The target is a DUF503 domain-containing protein, and the binder is a nanobody. The binding site spans a helix, the loop and strand that follow it, and a neighboring strand and loop. Every structure and binding effect described here is computed, not measured.

Target sequence: MSDALRKLLRESAQAPAINPHIGVLTLHFQLYACDDLKAKRKVFAPLKTIWGKEPDLAVAETDHQDILDCATWTVVALGSSSQQISQRLDQVEKAINERIDAAILDVDRQLL

Starting nanobody: EVQLVESGGGLVQAGGSLRLSCVASGITFDLYQMAWYRQPPGNERDWVATIRDKKIYYADSVKGRFTVSRDNAKNTLYLQMNSLEPEDTATYYCWDNDNRIWGQGTLVTVSS

The predicted pose of the binder on its target:
């Protein structure tokens, strides 16, 4: 029996403290001249089609769905370390800023 | 390290013109997306205009009167304000969307 398995058996008899690392990036956008919700959805479609298809990411609009001049989107990243997730979210935030035709006025991050 | 310094504000009579400048210092790379906002006395900050790459967007209240331009060699964003009205009285802020940095603001007062 490996030392790793012995440790796992000891820990399974206790409240587990090991969780996968999760990062949450919430982006608050201002839109410019958006006349209807169809135009709004077109602006943000790349969030789902590019980052929403990455195996380590989940992407959703989380507020202001019916508001034409602002939007709130949340990206969740899964990884093996806080450092890896922070670097991943830095890259994702920069790429979103360059691709999405809207202003990121505020950003929240949370590491779980 | 990146700083934005606005200048060119002052007192002007209705129907007059002013040109505001916003100089970016510290980091001079690729000011891809920049904007002007304004805050009337006692009110919330309002969007005025945005330049993103080759596209320029204006708020309806300033279309045809205000013109945004940019000189990338000087890291300077301009706002040409013509046909000024008392309702244009505000502190004008430059916004660097790439670095999410506000300038200190420049006061424009339009007297009747």
């Amino acid at each position: 029996m490996s030392d790793a398995l012995r440790k796992l058996l000891r820990e399974s008899a206790q409240a587990p403290a090991i969780n996968p690392h999760i990062g949450v990036l919430t982006l608050h956008f201002q839109l410019y001249a958006c006349d209807d919700l169809k135009a709004k959805r077109k602006v943000f479609a790349p969030l789902k089609t590019i980052w929403g298809k990455e195996p380590d990411l989940a992407v959703a609009e989380t507020d202001h769905q019916d508001i034409l001049d602002c939007a709130t989107w949340t990206v969740v990243a899964l990884g093996s370390s806080s450092q890896q997730i922070s670097q991943r979210l830095d890259q994702v935030e920069k790429a979103i800023n360059e691709r999405i035709d809207a202003a990121i006025l505020d950003v929240d991050r949370q590491l779980l | 390290e990146v700083q934005l310094v606005e200048s060119g504000g002052g007192l002007v009579q209705a129907g007059g013109s002013l040109r505001l400048s916003c100089v970016a210092s510290g980091i001079t790379f690729d000011l891809y997306q920049m904007a002007w906002y304004r805050q009337p006395p006692g009110n919330e900050r309002d969007w005025v205009a945005t330049i993103r790459d080759k596209k320029i967007y204006y708020a309806d209240s300033v279309k045809g009167r205000f013109t945004v331009s940019r000189d990338n060699a000087k890291n300077t964003l301009y706002l040409q304000m013509n046909s000024l009205e008392p309702e244009d009285t505000a502190t004008y802020y430059c916004w660097d969307n790439d670095n999410r940095i506000w300038g200190q603001g420049t006061l424009v007062t339009v007297s009747s």

Residues are numbered sequentially along each chain, without an antibody numbering scheme. At the start, the nanobody's CDR2 residue Arg52 hydrogen-bonds to the target backbone at Asn97, Glu98 and Ile100 and forms a salt bridge with target Asp101. In CDR3, Arg100 pairs with target Glu93, while framework residues rest against target Gln30 and Tyr32. All swaps are in the nanobody, and each variant is compared with the parent sequence, the best design so far.

The first variant combines Met34Val in CDR1 with Asp98Glu in CDR3 and is predicted to bind better. Position 34 has no lasting target contact as either residue. Asp98 only grazed target Asn97, whereas the longer glutamate hydrogen-bonds to it. The extra reach may help, although an indirect effect of Val34 cannot be excluded. Both swaps enter the parent sequence.

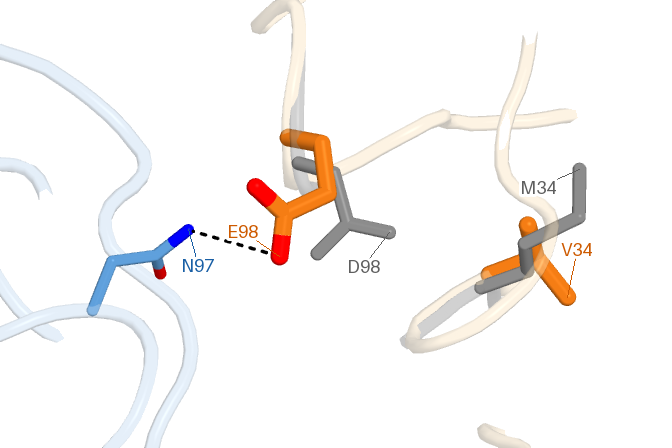
Asp98Glu and Met34Val are shown with target Asn97, with old side chains in gray, new ones in orange and target residues in blue. Throughout, dashed lines are the polar contacts of just the one model drawn; only those that persist from model to model count as bonds in the text.

Arg52Lys and Tyr57Phe, both in CDR2, are together computed to be strongly unfavorable. No reliable binding pose emerges. In the parent, Arg52 and Tyr57 both engage target Asp101, so changing the guanidinium and removing the hydroxyl at once may leave the loop poorly anchored. The parent is kept.

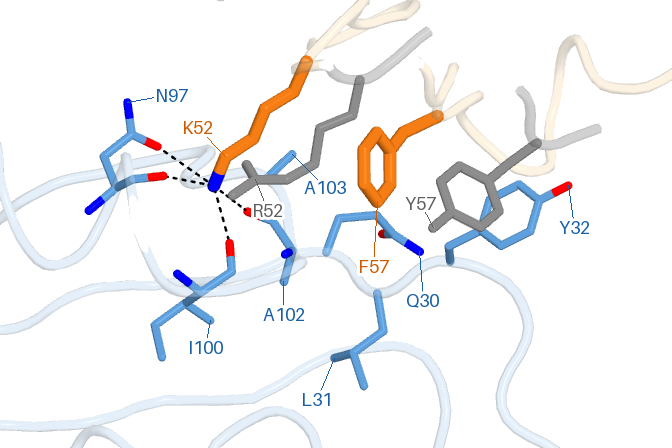
Arg52Lys and Tyr57Phe are shown with target Gln30, Tyr32, Asn97 and Ala103.

With Thr50Val, Arg52Lys and Ile56Gln, all in CDR2, the modelled interface improves. The nanobody shifts its pose. Lys52 gives up the salt bridge to target Asp101 and hydrogen-bonds to the target backbone at Asn97, Ile100 and Ala102, and to the Asn97 side chain. A compact ammonium group suits such a cluster of oxygens at the end of a helix. Position 50 leaves target Tyr32 and brushes Ala103 and Leu105, while position 56, previously out of contact, skims target Tyr32.

Nanobody Gln33 and Tyr37 also trade their earlier hydrogen bonds for ones to the target backbone at Ile104 and Leu105. Lysine is evidently acceptable at 52 in this setting, though no single swap can take the credit. All three are carried forward.

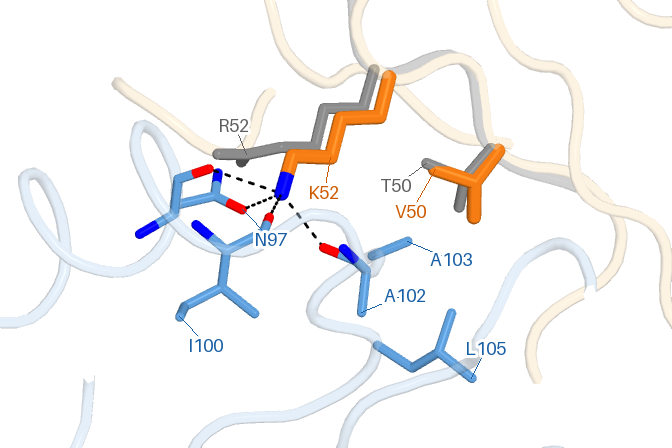
Arg52Lys and Thr50Val are shown with target Asn97, Ile100, Ala102 and Leu105, with the old binder laid onto the new pose.

A variant with Tyr57Phe and Arg100Leu is predicted to bind much worse. Phe57 preserves the tyrosine's packing against target Gln30, Leu31, Tyr32 and Ala103. Leu100, however, loses the arginine's salt bridges to target Asp90 and Glu93 and finds nothing in their place. The lost charge is the visible explanation, but the missing hydroxyl may also matter. Neither swap is retained.

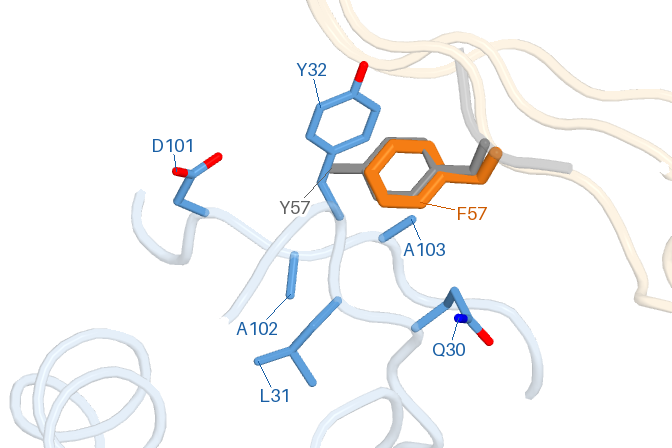
Tyr57Phe is shown with target Gln30, Leu31, Tyr32 and Ala103.

Pairing Lys52Ser with Arg100Pro is also computed to be highly unfavorable. The model cannot place this variant with confidence. Serine is probably too short for the backbone oxygens that Lys52 reached, and proline cannot pair with the target's acidic residues. The parent stands.

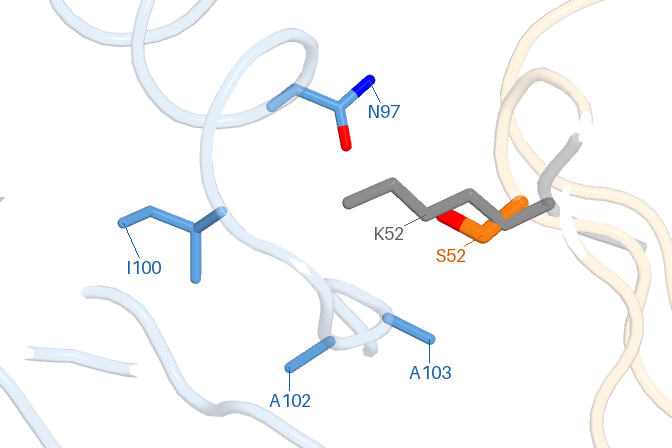
Lys52Ser is shown with target Asn97, Ile100, Ala102 and Ala103.

The CDR3 swaps Glu98Asp and Arg100Lys give better predicted binding. In the shifted pose, nanobody Glu98 had a salt bridge to target Lys94, which the aspartate loses. Lys100 keeps the bridge to target Glu93, drops the one to Asp90, and no longer sits close to the like charge of target Arg109. Relief of that repulsion could contribute, but the contacts do not fully explain the gain. Both swaps join the parent, returning position 98 to its starting residue.

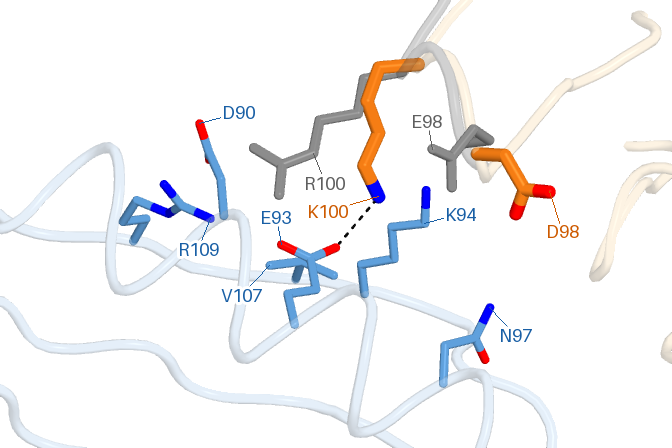
Arg100Lys and Glu98Asp are shown with target Asp90, Glu93, Lys94 and Arg109.

The modelled interface deteriorates sharply with Gln56Val and Lys100Leu. Val56 grazes target Tyr32 just as glutamine did, but Leu100 forfeits the salt bridge to target Glu93. A new hydrogen bond from nanobody Tyr32 to the backbone of target Asn97 does not compensate. This repeated result with leucine suggests that position 100 needs a positive charge, and the variant is dropped.

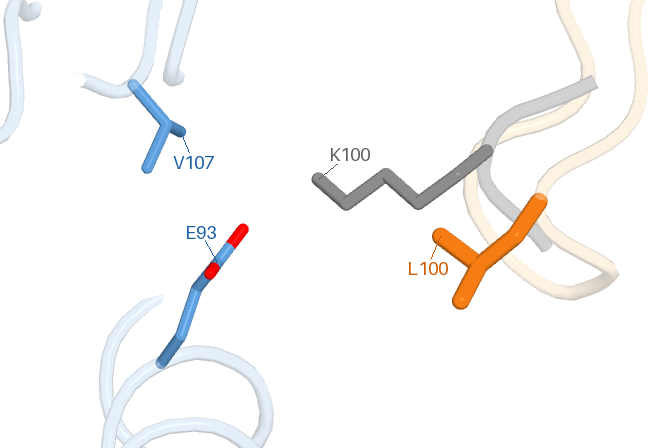
Lys100Leu is shown with target Glu93 and Val107.

Tyr32Phe in CDR1, together with Gln56Thr, leaves predicted binding about the same. Phe32 still lies against target Glu98 and also packs on target Asn97, so the ring seems to matter more than the hydroxyl here. Thr56 remains in glancing contact with target Tyr32. The parent is unchanged.

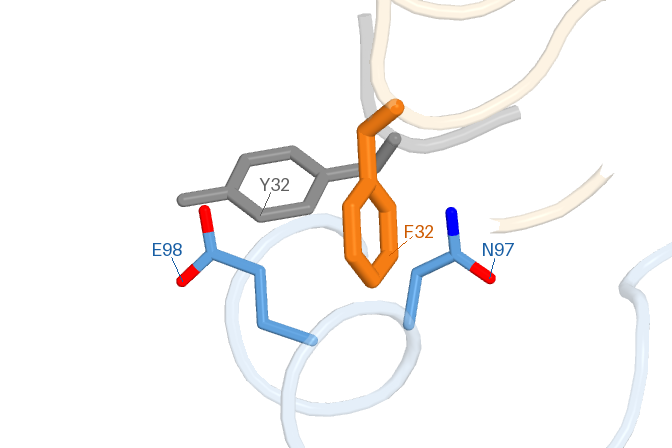
Tyr32Phe is shown with target Asn97 and Glu98.

Next come Lys52Ile and Tyr57Leu, and the variant is predicted to bind far worse. It yields no dependable pose. Isoleucine cannot donate the lysine's hydrogen bonds to the target backbone, and leucine lacks the broad ring that spanned target Gln30, Leu31, Tyr32 and Ala103. Either loss could be responsible, and both swaps are discarded.

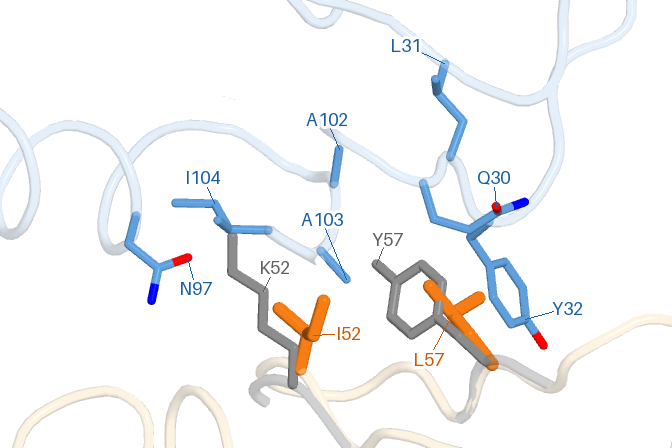
Lys52Ile and Tyr57Leu are shown with target Tyr32, Asn97 and Ala103, with the variant laid onto the earlier design's pose.

Asp53Arg in CDR2 with Asn97Leu in CDR3 is computed to be favorable. Asp53 had no stable contact, whereas arginine hydrogen-bonds to the backbone of target Glu98. The nanobody's Asn97 scarcely met the target's Asn97, but leucine packs against both that residue and target Ile104, bringing a nonpolar side chain to a partly nonpolar surface. Nanobody Val50 and Tyr57 gain packing on target Ala103 and Ala102, respectively, and Asp98 now hydrogen-bonds to target Asn97. Both swaps plausibly help, and this becomes the parent sequence.

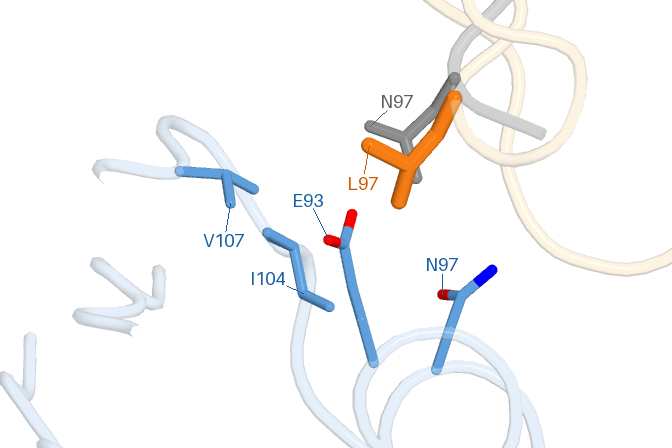
Asn97Leu is shown with target Glu93, Asn97, Ile104 and Val107.

Three CDR3 swaps, Asp98Glu, Asn99His and Lys100Arg, make predicted binding worse. Position 98 loses its hydrogen bond to target Asn97, and position 99 stays out of contact. Arg100 retains the bridge to target Glu93 but approaches target Arg109, and nanobody Tyr57 slips off target Ala102. None of the swaps is kept.

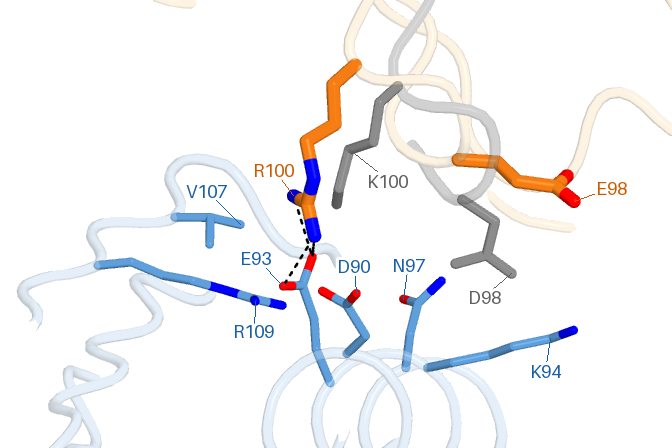
Lys100Arg and Asp98Glu are shown with target Glu93, Lys94, Asn97 and Arg109.

With Asp30Glu in CDR1, Gln56Glu and Leu97Pro, the modelled interface deteriorates greatly. Position 30 loses a faint touch on target Asn97, and position 56 still skims target Tyr32. Pro97 abandons target Asn97 and Ile104 for Leu105 and Asp106. Some new contacts form, but nanobody Tyr37 loses its hydrogen bond to the backbone of target Leu105, and Tyr32 and Val50 lose their former packing. Proline may distort CDR3, though the other swaps could contribute. The parent remains.

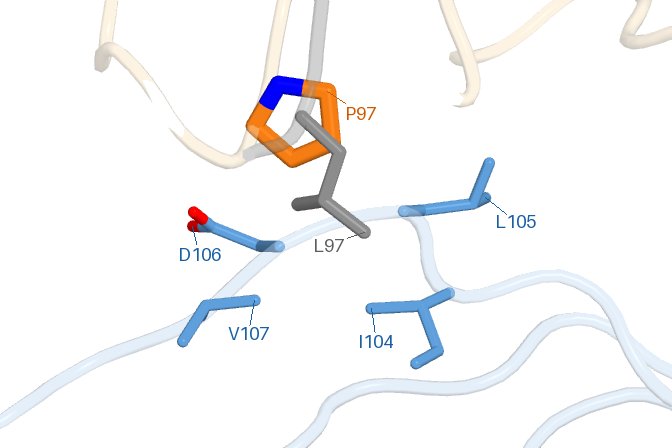
Leu97Pro is shown with target Ile104, Leu105, Asp106 and Val107, with the old binder laid onto the new pose.

Asp30Ser with Lys100Arg is computed to be roughly neutral. Ser30 gives up only the light contact with target Asn97. Arg100 adds a bridge to target Asp90 alongside Glu93 but nears target Arg109, and nanobody Asp98 comes close to target Glu98. Attraction and repulsion may cancel, and the parent is kept.

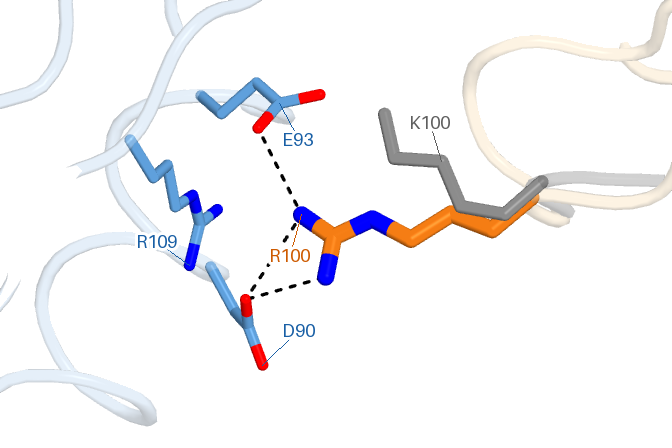
Lys100Arg is shown with target Asp90, Glu93 and Arg109.

Predicted binding also holds steady with Phe29Leu and Asp30Ser in CDR1. Position 29 has no lasting contact before or after, Ser30 again leaves target Asn97, and nanobody Asp98 again nears target Glu98. This stretch of the loop appears peripheral. Neither swap is adopted.

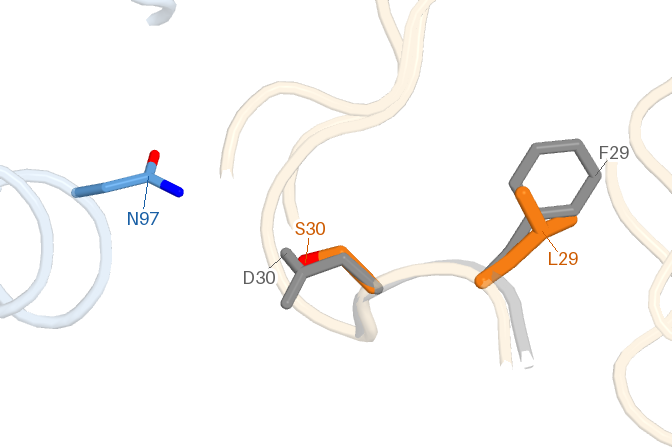
Asp30Ser and Phe29Leu are shown with target Asn97.

A variant with just Asp98Glu and Lys100Arg is predicted to bind worse. The glutamate exchanges the hydrogen bond to target Asn97 for a slight touch on target Lys94. Arg100 again bridges to target Asp90 and Glu93 near Arg109. Since that arginine was tolerated alongside Asp30Ser, glutamate is the likelier cause. It was part of a gain before the pose shifted, so the preferred length seems to depend on context. The parent stands.

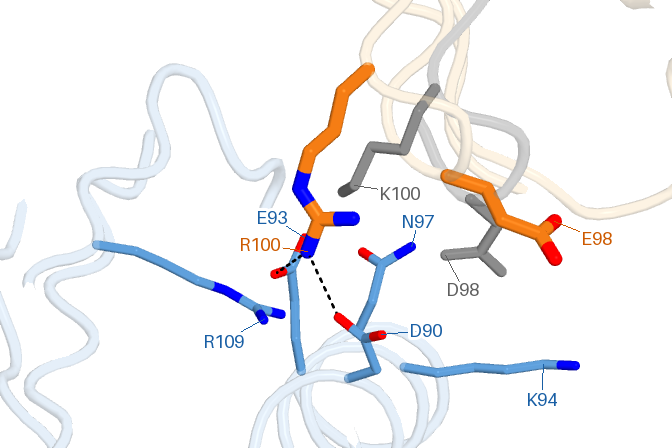
Lys100Arg and Asp98Glu are shown with target Asp90, Glu93, Lys94, Asn97 and Arg109.

The combination of Asp30Ser, Gln56Thr and Leu97Tyr is computed to be unfavorable. Positions 30 and 56 change little at the interface. Tyr97 keeps the leucine's contacts, hydrogen-bonds to target Glu93 and reaches target Val107. Yet nanobody Gln33, Val50 and Tyr57 lose packing on target Ile104, Ala103 and Ala102, respectively. The other two swaps appeared in neutral variants, so the bulky ring may be prying its neighbors away. The variant is set aside.

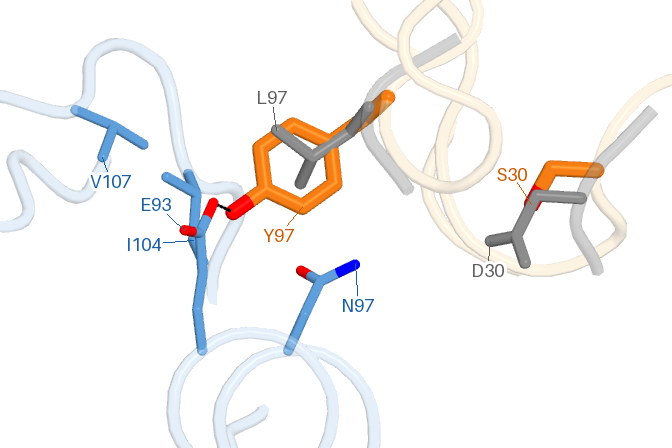
Leu97Tyr and Asp30Ser are shown with target Glu93, Asn97, Ile104 and Val107.

Arg53Tyr with Leu97Tyr is likewise predicted to bind worse. Tyr53 only brushes target Glu98, whose backbone the arginine hydrogen-bonded. Tyr97 again reaches target Glu93 and Val107, while nanobody Gln33 loses its packing on target Ile104 and Asp98 its bond to target Asn97. A residue can gain contacts while its neighbors lose theirs. The parent is retained.

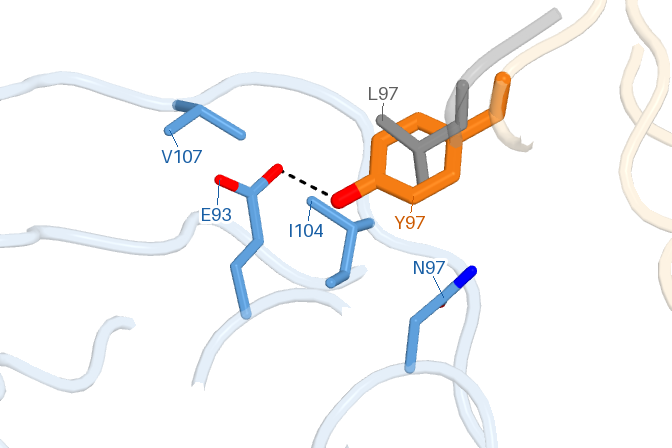
Leu97Tyr is shown with target Glu93, Asn97, Ile104 and Val107.

With Gln56Thr, Tyr57Phe and Asp98Glu, the modelled interface deteriorates markedly. Thr56 still grazes target Tyr32, and Phe57 keeps most of the tyrosine's packing but loses target Ala102. Position 98 trades its bond to target Asn97 for a salt bridge to target Lys94, and nanobody Leu97 also loses touch with target Asn97. Every variant containing Phe57 is predicted to fare far worse, which hints that the hydroxyl matters, although that swap never appears alone and the contacts do not show why. These swaps are not kept.

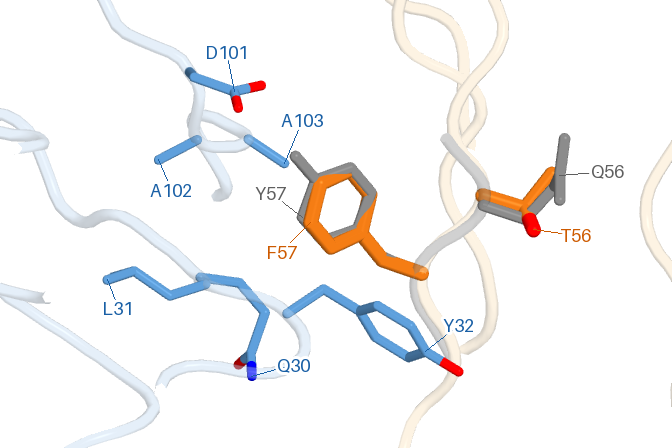
Tyr57Phe and Gln56Thr are shown with target Gln30, Tyr32, Ala102 and Ala103.

The best design overall carries Met34Val, Thr50Val, Arg52Lys, Asp53Arg, Ile56Gln, Asn97Leu and Arg100Lys. It is predicted to bind far better than the starting nanobody, with a confidently modelled interface.

Final nanobody: EVQLVESGGGLVQAGGSLRLSCVASGITFDLYQVAWYRQPPGNERDWVAVIKRKKQYYADSVKGRFTVSRDNAKNTLYLQMNSLEPEDTATYYCWDLDNKIWGQGTLVTVSS

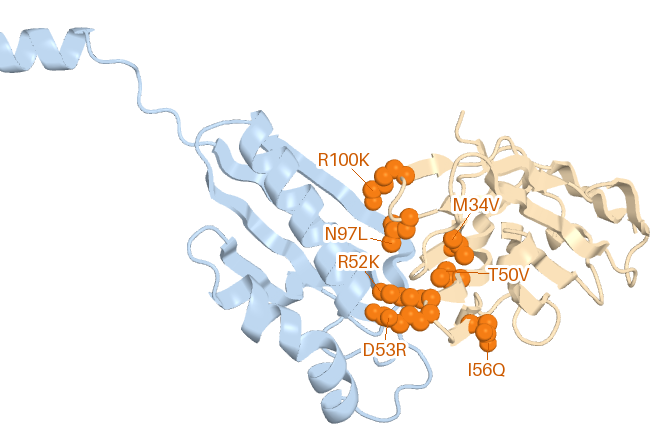
The whole final complex is shown with the target in pale blue, the nanobody in pale orange and the side chains that differ from the start as orange spheres.

For this target, the predictions favor a nanobody that offers hydrogen bonds to exposed backbone. Lys52 serves the end of the helix and the following loop, Arg53 reaches target Glu98, and Gln33 and Tyr37 bind the strand at target Ile104 and Leu105. They also favor close packing, with tyrosine at 57 across target Gln30 to Tyr32 and Ala103, valine at 50 on target Ala103, and a medium-sized nonpolar leucine at 97 on target Ile104. Position 100 calls for a positive side chain facing target Glu93, and position 98 for the short aspartate beside target Asn97. Nanobody positions 29, 30, 32 and 56 appear to allow some variation.

The changes to avoid, all seen in combination with others, are uncharged residues at 52 or 100, phenylalanine or leucine at 57, proline or tyrosine at 97, and glutamate at 98 in the final pose.